The target is the bacterial ATP-dependent Clp protease adapter protein ClpS.

Target sequence: MAVQGELRENTKERIKEPKRFKVIMHNDDFTPMDFVVKVLKETFHKEEQEAVRLMYAVHQKGMAVVGVYSYDIASTKVKKVTAKARSLGYPFRLEIQE

Starting minibinder sequence: MSEEDIKELFLDSEDIIREVKELIERIKELKKSGKKPSKKAKSIIKEKIELLKNQIKVIKKAMKNYDIKELKKALKELMKIYSELIEELKKQ

Structure prediction before any mutation:
């Protein structure tokens, strides 16, 4: 446990890298699958095949990462989609995780 | 802010404007179909719609001028008003 002489401050590469945040989509029994696919295509900019694959992954595994962004971008997407889901009566849930 | 983040911000801004405009059109169609909110609710809804239209103009100008700080600020305000309108509609 002698770390003297090997102590380094953050590398320039670590200092330059912005924090990235995962957006996690959670499964529920009430949100229609076509809404999920639409969100994946329109908000997370997935191609049709990948959107369908992610929708099934969420259904089968309970959740999936649907994108990785800066916090401001992730937060904007989550707020927009949540507002839309609630306007339609869906409990659809997105989570931001570092 | 990276170029990829700015590209995503512009895409999100366009997406949100489209969704807000679609909601406004749905509200107009509901008024034609005869479902009437209270006078108080109608006034609140009308106010929110005007605020949304104004924020859309601010966002479009910020995008045109490549004013990222103003764009972020205006987008946050638009989303706040959008959420408030949705909450008011759910009470109906």
């Amino acid at each position: 446990m002698a770390v003297q002489g090997e102590l380094r401050e953050n590398t320039k590469e670590r200092i330059k890298e912005p924090k990235r945040f995962k957006v996690i989509m959670h499964n529920d029994d009430f949100t229609p699958m076509d809404f999920v696919v639409k969100v994946l295509k329109e908000t997370f900019h997935k191609e049709e095949q990948e959107a369908v694959r992610l929708m099934y992954a969420v259904h089968q595994k309970g959740m999936a990462v649907v994108g990785v962004y800066s916090y401001d971008i992730a937060s904007t997407k989550v707020k927009k989609v949540t507002a839309k889901a609630r306007s339609l009566g869906y409990p659809f849930r997105l989570e931001i995780q570092e | 802010m990276s170029e990829e983040d700015i590209k995503e911000l512009f895409l999100d801004s366009e997406d949100i404007i489209r969704e807000v405009k679609e909601l406004i059109e749905r509200i107009k169609e509901l008024k034609k179909s005869g479902k009437k909110p209270s006078k108080k609710a109608k006034s609140i809804i009308k106010e929110k719609i005007e605020l949304l239209k104004n924020q859309i103009k601010v966002i479009k100008k910020a995008m045109k001028n490549y004013d990222i700080k103003e764009l972020k600020k205006a987008l946050k305000e638009l989303m706040k008003i959008y959420s408030e309108l949705i909450e008011e509609l759910k009470k109906q």

All structures and changes in binding described here were predicted by computation, and none was measured.

The first round made the change S83L in helix 3 of the binder, which was predicted to strengthen binding greatly. Serine had only grazed target A83, whereas leucine lightly touched both K79 and A83. Elsewhere, binder M1 and L9 stopped packing against target I73, and binder D15 lost its salt bridge to target K80. Leucine's larger nonpolar surface and preference for helices may have contributed, though such light contacts hardly explain the size of the gain. This variant became the incumbent, the design to beat.

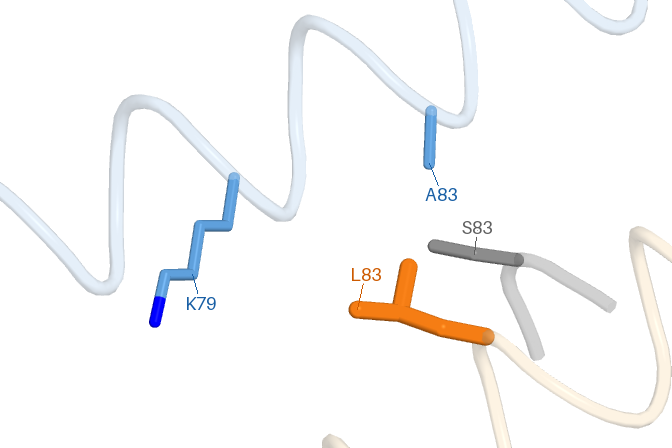
S83L beside target K79 and A83, with the old side chain in gray, the new one in orange and target residues in blue. Throughout, dashed lines are the polar contacts of just the one model drawn; the text goes by what most predictions agree on, which may be fewer bonds.

Round 2 tried P37F in a binder loop, and predicted binding was much weaker. Neither side chain kept contact with the target. Binder E19 lost its packing and salt bridge with target K80, while binder E22 paired with target K84, so any effect was presumably indirect. Proline stayed.

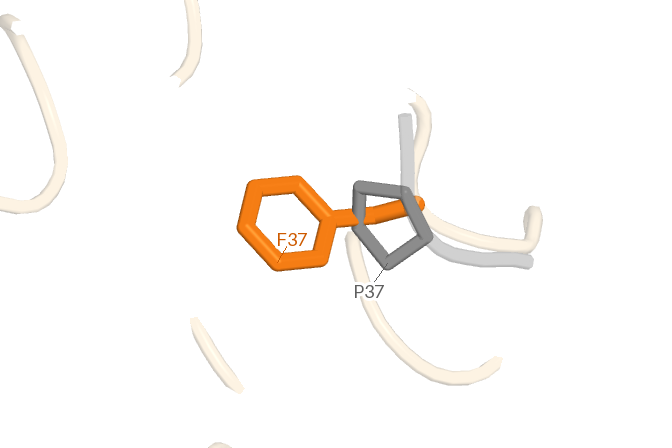
P37F, with the old binder laid onto the new pose and no target residue near enough to draw.

In round 3, D5K in helix 1 was computed to be strongly unfavorable. The aspartate had formed a salt bridge with target R20 and rested against I73; with lysine, the binder could not be placed reliably. Reversing the charge probably turned attraction to R20 into repulsion, and the change was dropped.

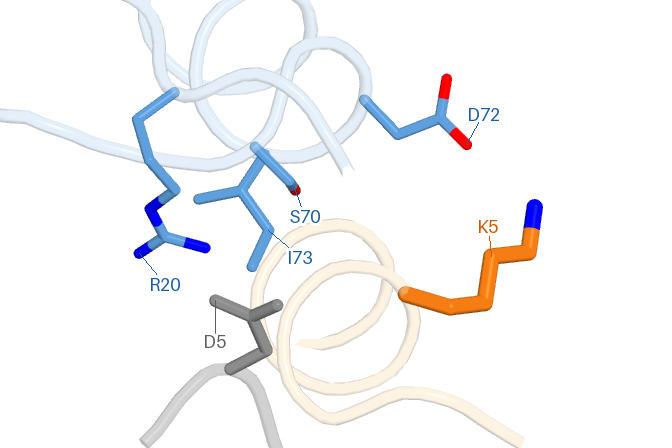
D5K laid onto the earlier design's pose, with target R20, S70, D72 and I73.

L9F, one turn along the same helix, followed in round 4 and was expected to hurt binding badly. Leucine had made only glancing contact with target I73, yet the phenylalanine variant had no dependable binding orientation. The rigid ring may have been too bulky for this spot. The incumbent stood.

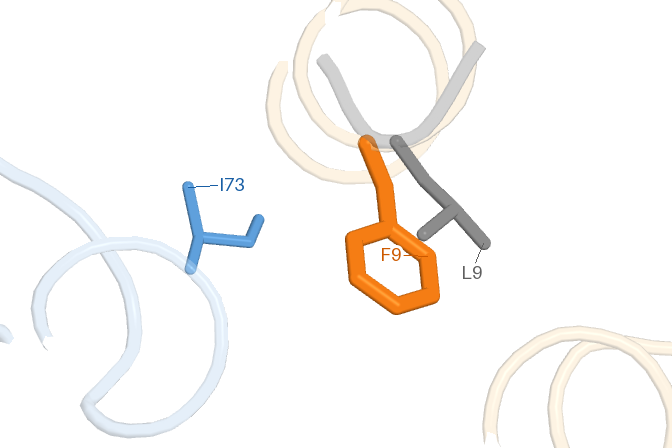
L9F beside target I73.

Round 5 introduced L11Q in helix 1, which was predicted to weaken binding sharply. Leucine had lain against target H45, whereas glutamine only brushed H45 and E42. Binder D12 and D15 gained contacts with target K80 as binder E19 lost its own. The polar amide was probably a poorer packing partner for the histidine ring, and leucine was retained.

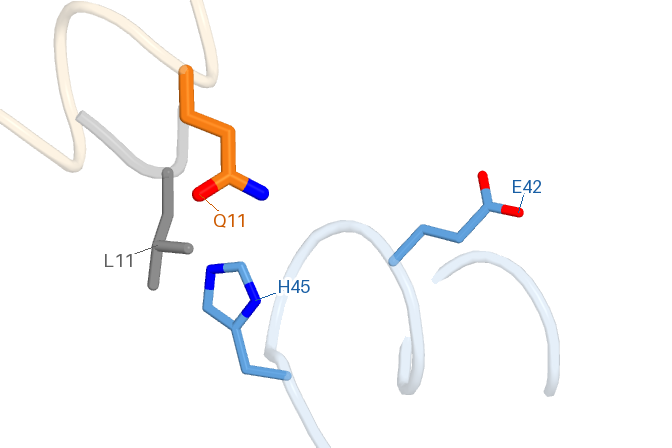
L11Q beside target E42 and H45.

With E19R in round 6, predicted binding was much weaker. This helix 1 glutamate had packed against target K80 and formed a salt bridge with it, despite lying near the like-charged target E42. The arginine variant bound in a different arrangement, with the new side chain against target Q60. A positive charge facing K80 plausibly disfavored the original placement, and the change was discarded.

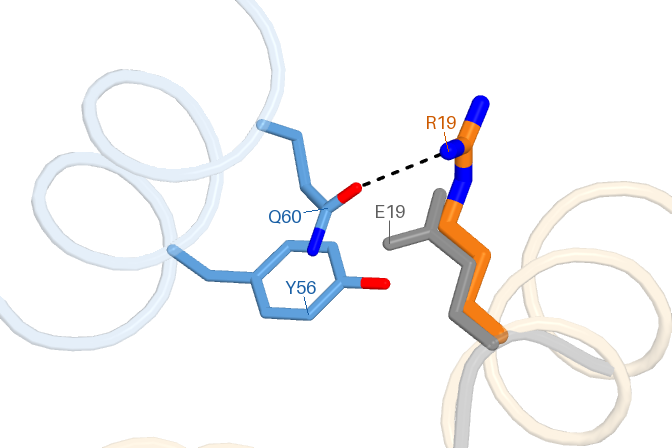
E19R with target Y56 and Q60, the old binder laid onto the new pose.

Round 7 made the change L89A in helix 3, and it was computed to be favorable. Neither leucine nor alanine had a lasting contact with the target, so the interface offered no explanation. The smaller side chain may have altered how the binder's own helices settled together. L89A joined S83L in the incumbent.

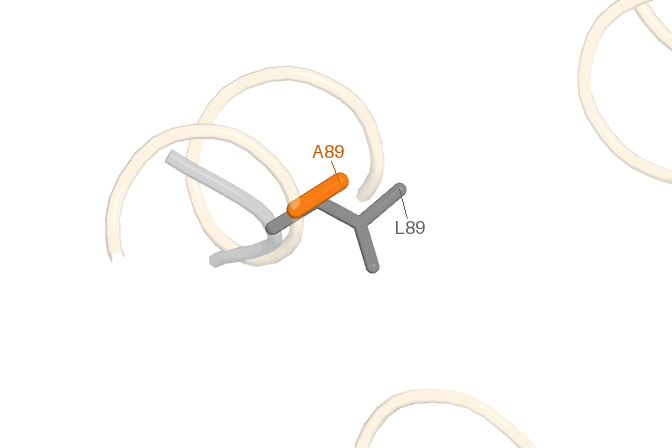
L89A, with no target residue near enough to draw.

In round 8, L75Y in helix 3 was predicted to strengthen binding. The incumbent's leucine made no persistent target contact, but tyrosine packed against target T76, suggesting that its longer side chain spanned a gap. Binder E4 also gained a salt bridge to target R20, and binder D15 settled against target H45, although binder D12, I16 and M79 each lost some packing. The change was carried forward.

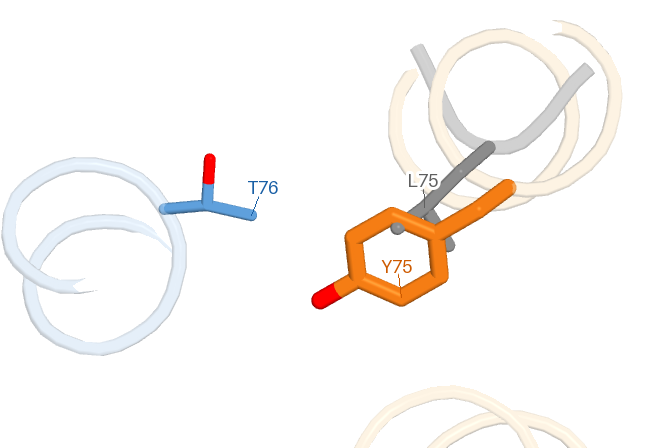
L75Y beside target T76.

Round 9 tested M79L, a turn farther along helix 3, and left predicted binding about the same. Leucine lay against target T76 and K80 just as methionine had, and a salt bridge appeared between binder K76 and target D72. Either nonpolar side chain seemed able to cover this patch. The incumbent kept methionine.

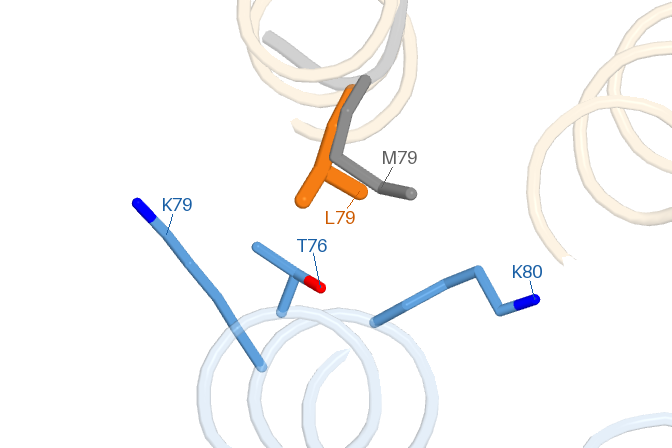
M79L beside target T76, K79 and K80.

E8Y, in helix 1, came in round 10 and was expected to hurt binding. Glutamate had hydrogen-bonded to target H45, packed against Y69, I73 and K77, and formed a salt bridge with K77. Tyrosine preserved only the packing against Y69 and I73, and binder D5 lost its pairing with target R20. An aromatic ring apparently could not make up for the carboxylate's polar interactions, and it was not kept.

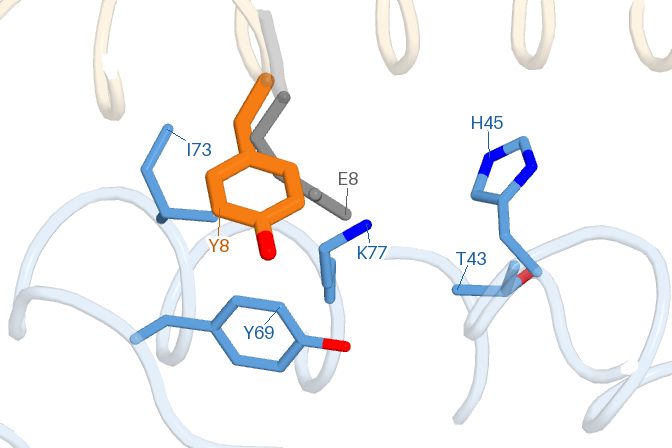
E8Y among target T43, H45, Y69, I73 and K77.

Round 11 tried E8R at the same position, and this was computed to be strongly unfavorable. Glutamate's network of contacts gave way to a complex with no reliable geometry. Like tyrosine, arginine removed the carboxylate, but it would also bring a positive charge toward target K77, which may explain the larger penalty. Glutamate remained.

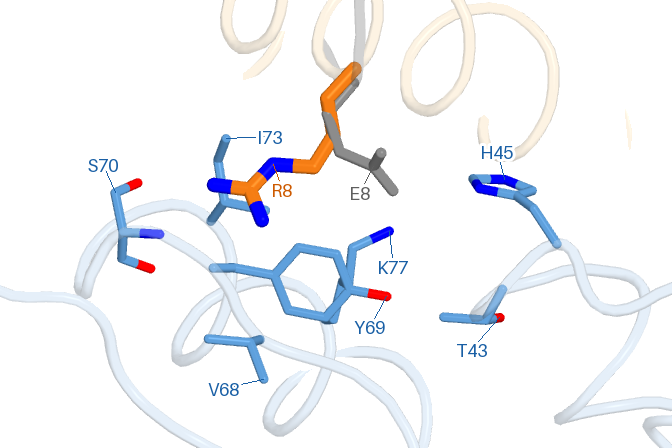
E8R laid onto the earlier design's pose, with target residues including H45, Y69, I73 and K77.

In round 12, I86K in helix 3 was predicted to weaken binding greatly. Isoleucine had skimmed target A83, K84 and S87; lysine held none of these contacts, and the binder shifted, breaking the salt bridge from its E19 to target K84. Repulsion from K84 or the loss of a nonpolar surface could have been responsible. The change was set aside.

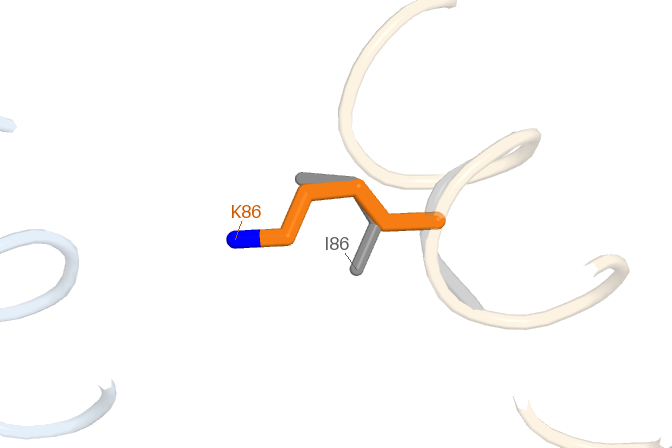
I86K, with the old binder laid onto the new pose and no target residue near enough to draw.

Round 13 returned to P37F, now alongside L89A and L75Y, and predicted binding was essentially unchanged. Again, neither loop residue engaged the target. The contacts did not reveal why the outcome differed from round 2, but the comparison cautions against assuming that a change acts alike in every background. The incumbent retained proline.

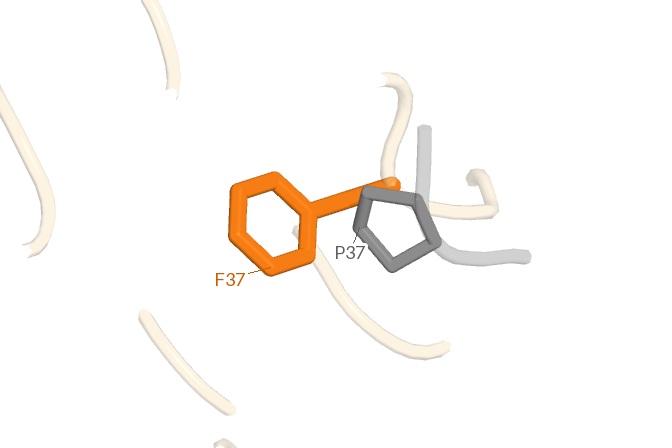
P37F, with no target residue near enough to draw.

E19N, the change in round 14, was expected to hurt binding severely. By then the glutamate packed against both target K80 and K84 and formed salt bridges with them. The shorter, neutral asparagine merely grazed these lysines and E42, while binder D15 left target H45 for E42 and K80. Together with E19R, this suggested that a negative charge reaching the lysines was worth its proximity to E42. Glutamate was kept.

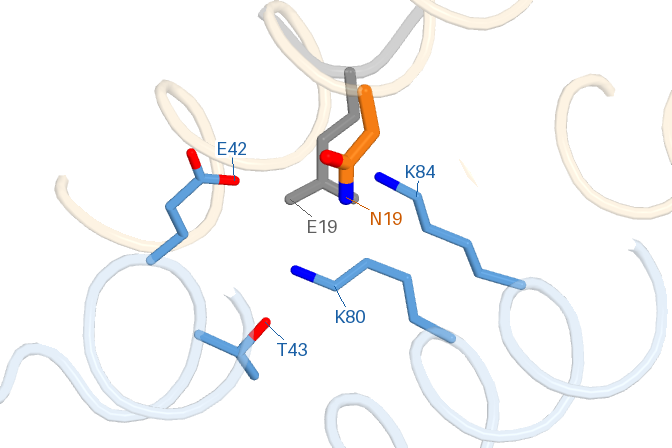
E19N among target E42, T43, K80 and K84.

Round 15 reversed a charge in helix 1 with R18D, which was computed to be roughly neutral. Arginine had only brushed target E42, and aspartate made no sustained contact; binder Y82 also lost its packing against target K80. Position 18 appeared too peripheral for its charge to matter much, and the incumbent stood.

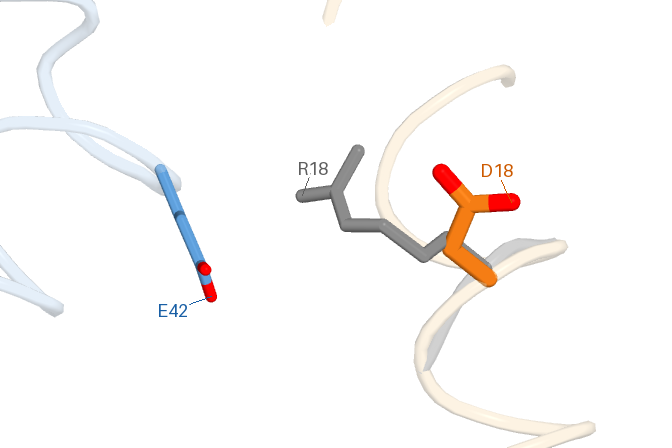
R18D beside target E42.

In round 16, I16V in helix 1 was expected neither to help nor to hurt. Isoleucine's faint contact with target K80 disappeared with the smaller valine, as did the packing of binder D15 against target H45. These contacts seemed to contribute little, and the change was not adopted.

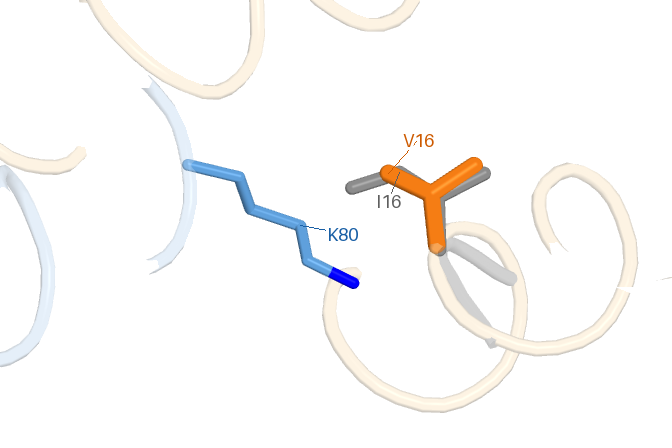
I16V beside target K80.

Round 17 tried L11F, and predicted binding was weaker. Phenylalanine rested against target H45 as leucine had. Binder D12 gained packing against target K77, but binder E19 lost its salt bridge to target K84, and binder Y82 came away from target K80. The larger ring may have kept the local contact at the expense of the fit farther along. Leucine stayed.

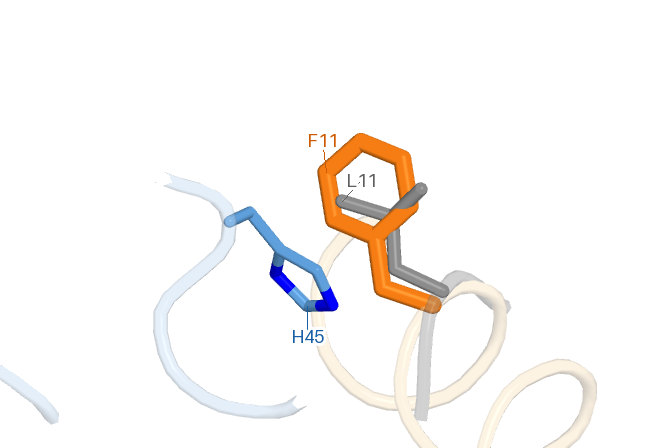
L11F beside target H45.

The best design overall was the incumbent from round 8, which combined L75Y, S83L and L89A and was predicted to bind much more strongly than the starting design.

Final sequence: MSEEDIKELFLDSEDIIREVKELIERIKELKKSGKKPSKKAKSIIKEKIELLKNQIKVIKKAMKNYDIKELKKAYKELMKIYLELIEEAKKQ

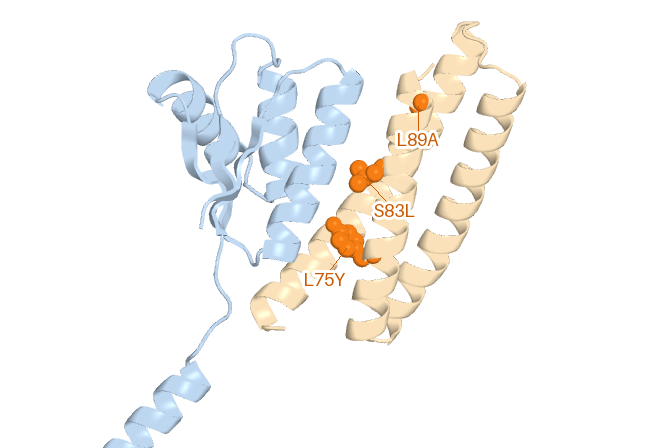
The whole final complex, with the target in pale blue, the binder in pale orange and the side chains that differ from the start as orange spheres.

Against this face of ClpS, the predictions favor a binder with one acidic helix and one offering largely nonpolar side chains. On helix 1, binder E4 and D5 pair with target R20, binder E8 and D12 with target K77, and binder E19 with target K80 and K84. The case for a carboxylate is clearest at positions 5, 8 and 19, where every replacement tried was computed to be unfavorable. Target H45 is met by hydrogen bonds from binder E8 and D15 and by packing from position 11, where leucine is preferred to glutamine or phenylalanine.

On helix 3, the predictions favor tyrosine at 75 against target T76, and methionine or leucine at 79 against target T76 and K80, with binder Y82 also resting on K80. They prefer leucine to serine at 83, isoleucine to lysine at 86 and alanine to leucine at 89, even though these positions touch the target lightly or not at all. Binder positions 16 and 18 appear more forgiving. The changes to avoid are positive charges at binder positions 5, 8, 19 and 86, loss of the acid at 8 or 19, a polar amide at 11, and aromatic bulk at 8, 9 or 11.